# Designing an antibody Fv against a Nudix hydrolase domain

The surface this antibody covers takes in a helix rich in glutamates, the neighbouring strands, and several loops that mix charged side chains with a tryptophan. It belongs to a Nudix hydrolase domain-containing protein from Pseudomonadota.

Target sequence: MPAPALRPGCAALAVMVRGDRVLLVRRANPPDAGLWGFPGGRIEWGETAASAAARELAEETGIQGTPGAVLPVIEAMDRAADGTVRHHYLMVPVLCRWLAGEGAPADDALEVGWFTAGDLETVATQLSDCVAEVAGLAFQAAHAD

Starting heavy and light chains: VH: QVQLQESGPGLVKPSETLSLTCTVSGFSIKFIALHWVRQAPGKGLEWLGVIYPSGNTGYNTPFTSRLTISVDTSKNQFSLKLSSVTAADTAVYYCARMGRRGKTHWGQGTLVTVSS VL: EIVLTQSPDFQSVTPKEKVTITCRASQSIEDDLHWYQQKPDQSPKLLIKHASSLVSGIPSRFSGSGSGTDFTLTINSLEAEDAATYYCQQRFDIPRTFGQGTKLEIK

In silico complex, binder last:
């Protein structure tokens, strides 16, 4: 049998703005252990990005959110010291409107938190890559009305 | 407390349709992917399929022509139908929640015997 | 589909001994390998998630390791209550698949 070809994976991020805050989770496990990022995970075969975002949000935090607009796709790539690509994902940020739940960490998250734009500046070194950029786009989308 | 509970007939005749319902309490299934798994007596675990919040399904290859998984969010239930059963379909059937980063919960399982 | 092959199929063991069970995947599944314990007439019980993360409430004598294609479940000092069948499962892709199982019995 032929060996499987390497391809970038696809993931969805649940981007929830509630008031002047975005929802983040702090990871317990690699990659990004100890860092804050959006809830999210792999889009499963046969699943839409919107469905995956809402599902990952509920699975990781217990918060129910209705998926809406998609923000610009993000590339996440991780390389070993020798240049070997260890992980390569295209990530689809999906705006989620709060429906129910206040949030509690699931087994692979240390904390759940709500961050203002100012909070994100204060903890910038504790954020996973691209979190500040996506949060900025999310805040702009929430204020467009 | 979280509970998944399988229910349905324990005996099904060959060529008929096996029909089971999983009733969920302790969490809303609205945004949760839900799975069916079975285990023939003395055998290993066999994944049957999944239903996603969107209503899309993924079925294990041997079952694609016979399996239907459906959900009723208003009752917090999801169901399995397996058509044209034979003795090979005799098994304990489990409903389950098994997210990559989320909680894992299994029902207690229900034995379905396919026999004349 | 991703095939998981466990080894051994069966092992008779003495209490207090170290037990090692392996699971090999037919392609890389990163760390998305999970271990279950199943006792007769019970549903599977999750022991280890993501190859190495011990589930809350599971005794510390259980540990998991590995990534990619080769994974190991270790019981560092076997207890009589650990007699059961053990399964690995991948959640990397659909269809989800399980290893064929490893039955542990106490001598």
């Amino acid at each position: 049998m032929p060996a499987p070809a390497l391809r970038p994976g696809c993931a969805a991020l649940a981007v929830m703005v509630r008031g002047d805050r975005v929802l983040l989770v702090r990871r317990a496990n690699p990659p990004d252990a100890g860092l804050w990022g959006f809830p999210g995970g792999r889009i499963e075969w046969g699943e839409t990005a919107a469905s995956a975002a809402a599902r990952e949000l509920a699975e990781e935090t217990g918060i129910q959110g209705t998926p809406g607009a998609v923000l610009p796709v993000i590339e996440a790539m991780d390389r070993a010291a020798d240049g070997t690509v260890r992980h390569h994902y295209l990530m689809v940020p999906v705006l989620c409107r709060w429906l129910a739940g206040e949030g509690a960490p699931a087994d692979d998250a240390l904390e759940v938190g709500w961050f203002t734009a100012g909070d994100l500046e204060t903890v910038a070194t504790q954020l996973s890559d691209c979190v500040a950029e996506v949060a900025g786009l999310a805040f702009q989308a929430a204020h467009a009305d | 407390q979280v509970q998944l509970q399988e229910s349905g007939p324990g005996l099904v005749k060959p060529s008929e349709t096996l029909s089971l319902t999983c009733t969920v309490s302790g969490f809303s299934i609205k945004f949760i992917a839900l799975h069916w798994v079975r285990q023939a007596p003395g055998k290993g675990l066999e994944w049957l399929g999944v239903i996603y919040p969107s209503g899309n399904t993924g079925y294990n290859t041997p079952f694609t022509s016979r399996l239907t998984i459906s959900v009723d969010t208003s009752k917090n239930q999801f169901s399995l139908k397996l058509s044209s059963v034979t003795a090979a379909d005799t098994a304990v059937y489990y409903c389950a929640r098994m997210g990559r980063r989320g909680k894992t919960h299994w029902g207690q399982g229900t034995l379905v015997t396919v026999s004349s | 589909e991703i095939v998981l092959t466990q080894s051994p199929d069966f092992q008779s063991v003495t209490p207090k001994e170290k037990v090692t069970i392996t699971c090999r995947a037919s392609q890389s599944i990163e760390d998305d390998l999970h271990w279950y314990q199943q006792k007769p007439d019970q549903s599977p019980k999750l022991l280890i998630k993501h190859a190495s993360s011990l589930v809350s409430g599971i005794p510390s004598r259980f540990s998991g390791s590995g990534s990619g294609t080769d994974f190991t479940l270790t019981i560092n000092s076997l207890e009589a209550e650990d007699a059961a069948t053990y399964y690995c499962q991948q959640r990397f892709d659909i269809p989800r698949t399980f290893g064929q199982g490893t039955k542990l019995e106490i001598k």

Every structure and every effect on binding described here is computed rather than measured. Numbering runs sequentially along each chain and follows no antibody scheme. Binder residues are marked heavy or light, and all others belong to the target. Each step makes replacements in the working design, the best one so far.

1. What does heavy R101K/G102I do to the starting design? Predicted affinity rises sharply, and this becomes the working design. Heavy R101 forms salt bridges with E60 and D108, whereas the lysine pairs with E56 and E60 and hydrogen-bonds to the G40 backbone. Its compact charged tip may suit this acidic site better, though it too lies near the positive R27. Heavy I102 rests against E59, which the glycine hardly reaches. Light E30 loses its hydrogen bond to Y89, and light F92 eases away from R42. Either replacement, or both, could account for the gain.

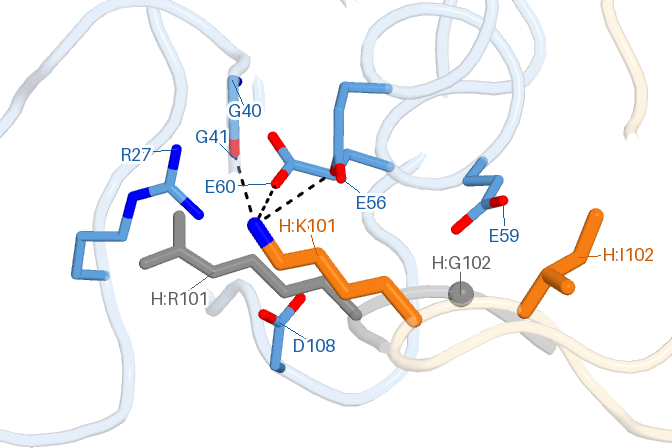
Heavy R101K/G102I is shown with R27, G40, E56, E59, E60 and D108, with old side chains in gray, new ones in orange and target residues in blue. The close-ups each come from a single predicted structure, whose polar contacts are dashed; the discussion ignores those that don't recur across predictions.

2. How does the design fare with heavy F31S/A33W and light F92E? Predicted affinity falls steeply, and the replacements are dropped. The variant cannot be placed reliably on the target, so only the old contacts offer clues. Heavy F31 lies against A54, Q64 and G65, a patch that serine is probably too small to cover. Tryptophan may also be crowded where heavy A33 just reaches R55, while light F92 has only a faint contact with R42 to lose.

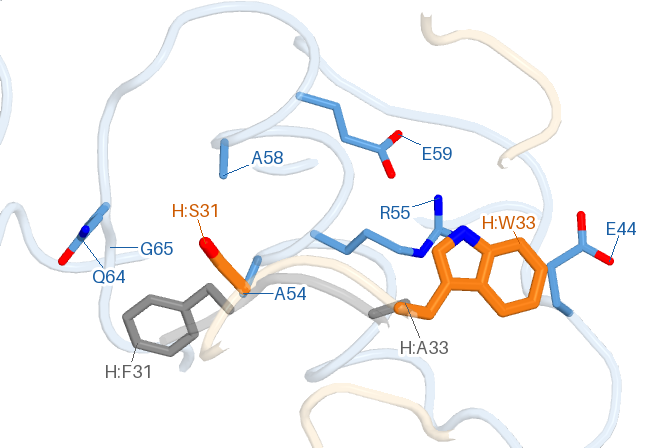
Heavy F31S/A33W is shown with target residues including A54, R55, Q64 and G65.

3. What comes of heavy S28T/R100K? Predicted affinity holds about level, so the working design stays. Heavy S28 hydrogen-bonds to Q64, which the threonine only grazes. Lysine at heavy 100 keeps the salt bridge to E44 and remains near R42 without lying against it, while light F92 settles onto R42. The preserved charge pairing may be why so little changes.

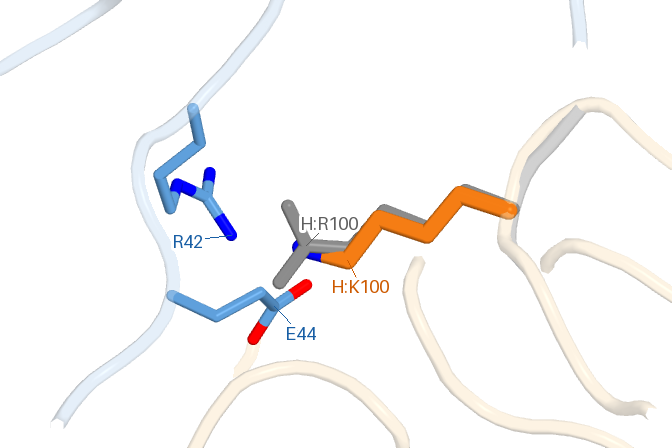
Heavy R100K is shown beside target R42 and E44.

4. Where does heavy S54D/K103R lead? Predicted affinity rises, and both replacements are carried forward. The aspartate keeps the backbone hydrogen bond that serine makes to S51, fits more closely against that residue, and adds hydrogen bonds to the side chain and backbone of T48. A carboxylate is a good acceptor for such donors near the start of a helix. Heavy 103 only brushes D107 before and after, so the aspartate is the likelier contributor, though it is not tested alone. Elsewhere, light F92 gains contact with R42 and heavy N56 loses its bond to G46.

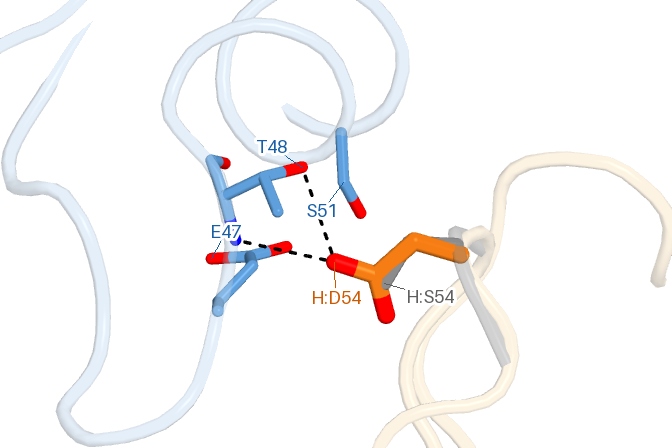
Heavy S54D is shown with target E47, T48 and S51.

5. What happens with heavy G99P and light F92D? There is no real shift in predicted affinity, and neither is kept. Proline presses against E59 where glycine scarcely meets it, and light 92 trades aromatic packing on R42 for a salt bridge. Heavy F27 gains contacts with A58, G62 and Q64, but heavy S28, heavy K30 and heavy K101 lose contacts with Q64, L99 and E59, respectively. The gains and losses may cancel.

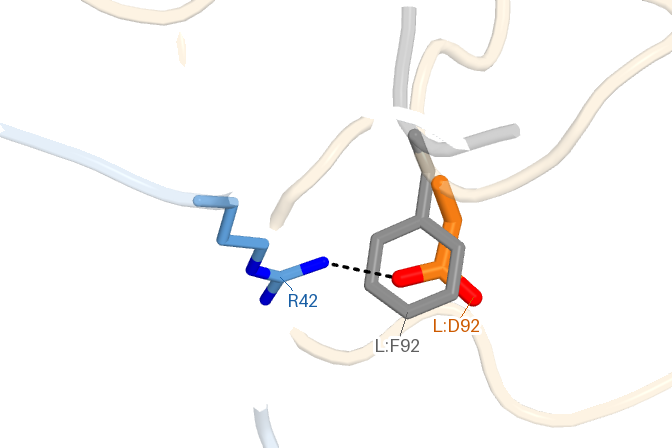
Light F92D is shown next to target R42.

6. What is the effect of heavy P53Y with light I94M? A large fall in predicted affinity rules the pair out. Heavy P53 sits against R55, while the tyrosine lies on S51 and P67 instead. Its neighbour, heavy D54, loses its contacts with S51 and its bond to the T48 backbone, which suggests that the bulky ring disturbs the loop. Light 94 stays against W45 with either side chain.

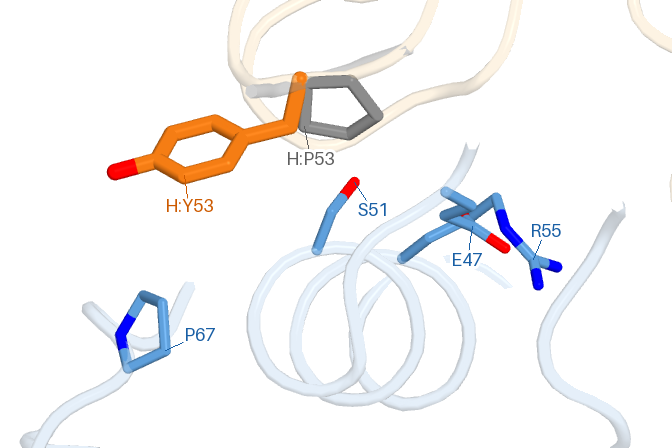
Heavy P53Y is shown among target E47, S51, R55 and P67.

7. How do heavy D54E and light R91K compare with the working design? Predicted affinity is about the same, and the working design stands. The longer glutamate still bonds to T48 and touches S51, though both hydrogen bonds involving backbone are gone, as is the packing of light K49 against D107. An acid that reaches T48 may be enough here. Light 91 remains positive and at the fringe of R42.

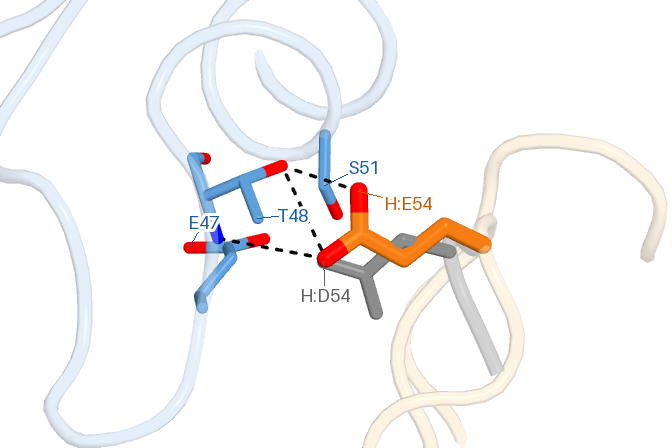
Heavy D54E is shown with target E47, T48 and S51.

8. What follows from light D32Q/F92R? Predicted affinity falls, and the pair is set aside. Light D32 forms a salt bridge with R42, whereas the neutral glutamine finds no lasting partner. At light 92, a ring lying against R42 gives way to a nearby positive charge. Lost attraction and added repulsion at the same arginine are a plausible explanation.

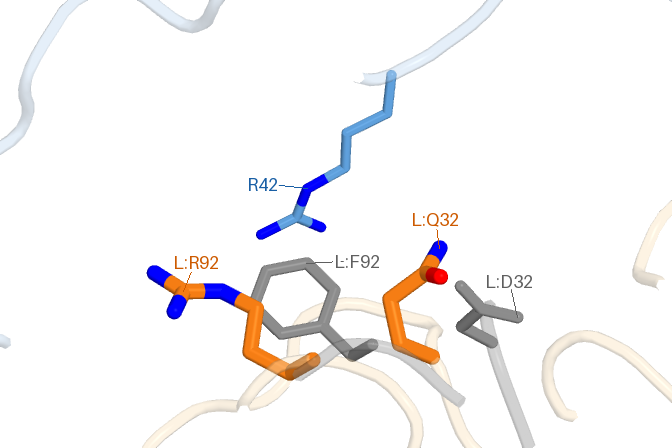
Light D32Q/F92R is shown around target R42.

9. What does heavy R100Q/I102K bring? It brings a fall in predicted affinity and is not adopted. Glutamine at heavy 100 still lies against R42 and removes a like-charge pairing, but it also takes a positive charge away from the neighbourhood of E44. Lysine at heavy 102 leaves E59 for A106 and the P105 backbone, and heavy K101 loses its bond to G40. New contacts from heavy F27 and heavy R103 apparently do not make up for these and other losses.

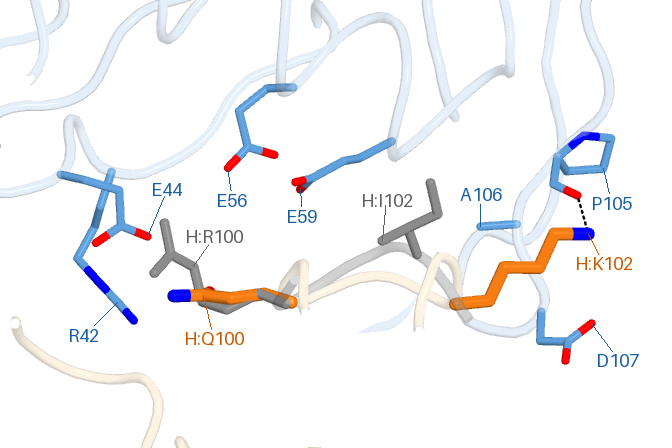
Heavy R100Q/I102K is shown with target residues including R42, E44, E59, P105 and A106.

10. How does heavy Y52N/I102F turn out? Predicted affinity falls a long way, leaving the working design in place. No dependable bound structure emerges. Heavy Y52 spreads over E44, G46 and E47 and hydrogen-bonds to the W45 backbone, a span that asparagine is unlikely to match. Phenylalanine might also fit poorly where heavy I102 meets E59, and the two effects cannot be separated.

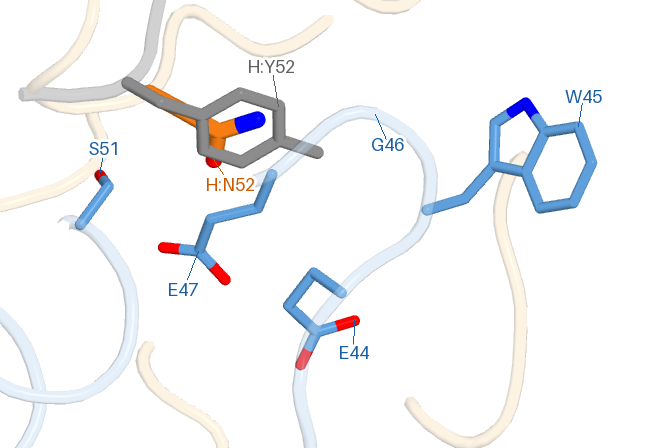
Heavy Y52N is shown with target E44, W45, G46, E47 and S51.

11. What about heavy I32Q with light V55I/I94Y? The fall in predicted affinity is large, and the set is discarded. Light I94 rests on W45, but the tyrosine moves to E44, giving up a hydrophobic pairing. Heavy Q32 only skims A58 and E59, much as isoleucine skims A58, and light 55 has no stable contact in either form. Light F92 gains a backbone bond to R42, while the losses include the salt bridge from light E30 to R42. The contacts point tentatively to light 94.

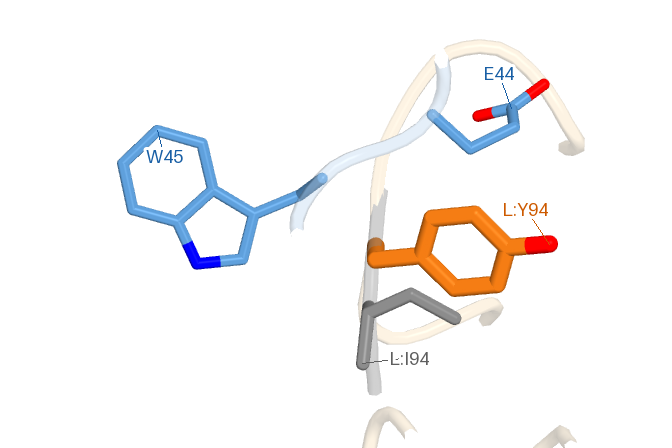
Light I94Y is shown beside target E44 and W45.

12. What results from heavy I32Q/G99P with light R91L? Predicted affinity rises, and all three enter the working design. Heavy P99 lies against E59, while heavy Q32 stays marginal, which makes it a less likely cause of the previous fall. Light 91 hardly meets R42 either way, but leucine removes a positive charge near it, as the lysine of step 7 does not. Light E30 gains a hydrogen bond to Y89 and light F92 a backbone bond to R42, although heavy K101 loses contacts including its E56 salt bridge. Reduced repulsion is a reasonable guess, but no replacement is isolated.

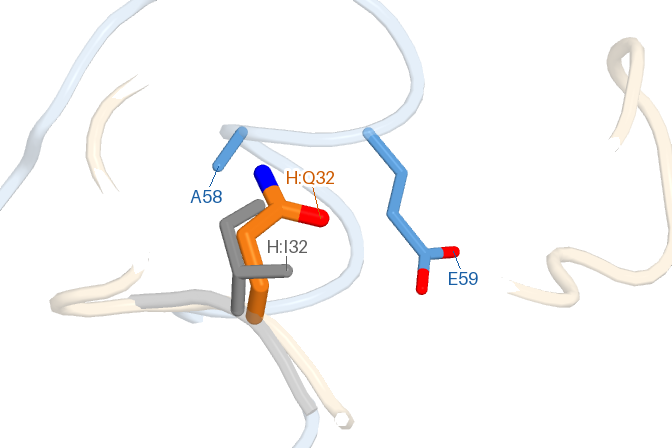
Heavy I32Q is shown near target A58 and E59.

13. How does the design respond to heavy F31L/R103H? Predicted affinity falls sharply, so neither is retained. Heavy F31 covers A54, Q64, G65 and L99, whereas leucine reaches only A58 and Q64. Heavy R103 by now forms a salt bridge with D107, which the shorter, mostly neutral histidine does not keep. Both losses may matter.

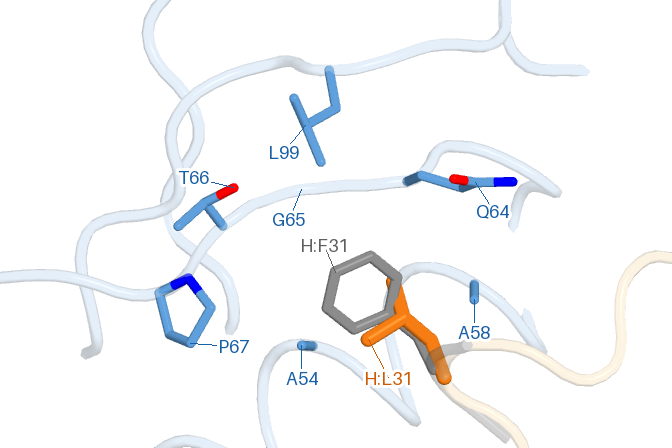
Heavy F31L is shown with target residues including A54, A58, Q64, G65 and L99.

14. What does light F92D/D93G do? Predicted affinity is essentially unchanged, and the working design remains. Aspartate at light 92 keeps the backbone bond to R42 and again swaps packing for a salt bridge, seemingly an even trade. Glycine at light 93 gives up only a glancing contact with W45. Heavy K101 regains E56 as light E30 loses Y89.

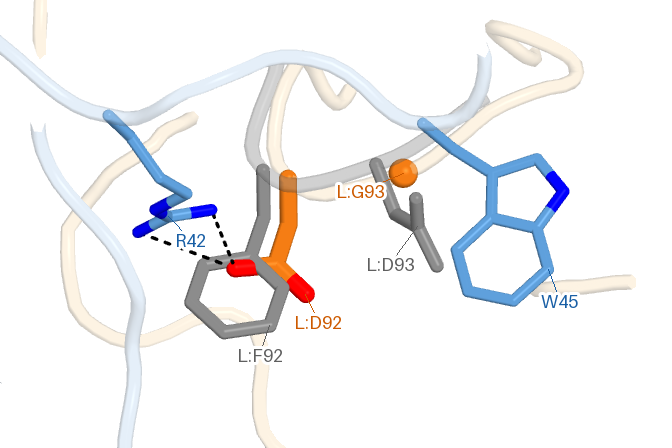
Light F92D/D93G is shown with target R42 and W45.

The best design overall is the one from step 12, with predicted affinity far above the start and a confidently modelled interface. It carries heavy I32Q/S54D/G99P/R101K/G102I/K103R and light R91L.

Final sequences: VH: QVQLQESGPGLVKPSETLSLTCTVSGFSIKFQALHWVRQAPGKGLEWLGVIYPDGNTGYNTPFTSRLTISVDTSKNQFSLKLSSVTAADTAVYYCARMPRKIRTHWGQGTLVTVSS VL: EIVLTQSPDFQSVTPKEKVTITCRASQSIEDDLHWYQQKPDQSPKLLIKHASSLVSGIPSRFSGSGSGTDFTLTINSLEAEDAATYYCQQLFDIPRTFGQGTKLEIK

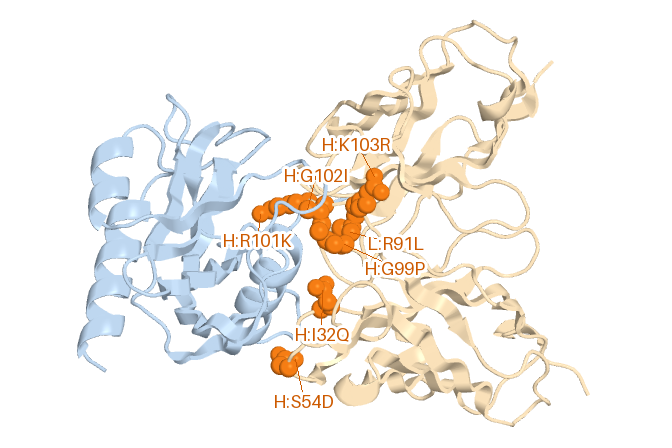
The whole final complex is shown with the target in pale blue, the binder in pale orange and side chains that differ from the start as orange spheres.

What does this target want from a binder? Since replacements always come in groups, preferences at single positions are inferences. In the first two heavy-chain loops, the predictions favor phenylalanine at heavy 31 over the patch around A54 and Q64, tyrosine at heavy 52 along E44 to E47, proline at heavy 53 against R55, and an acid at heavy 54 for T48. In the third loop, they favor positive side chains at heavy 100, 101 and 103, facing E44, E60 and D107, with nonpolar heavy P99 and heavy I102 against E59.

On the light chain, the predictions favor surrounding R42 with an acid at light 32, a ring or an aspartate at light 92, and perhaps a neutral side chain at light 91, while an aliphatic light 94 rests on W45. They weigh against shrinking the aromatic residues at heavy 31 and 52, placing tyrosine at heavy 53 or light 94, removing the third heavy loop's positive charges, and adding further positive charge beside R42.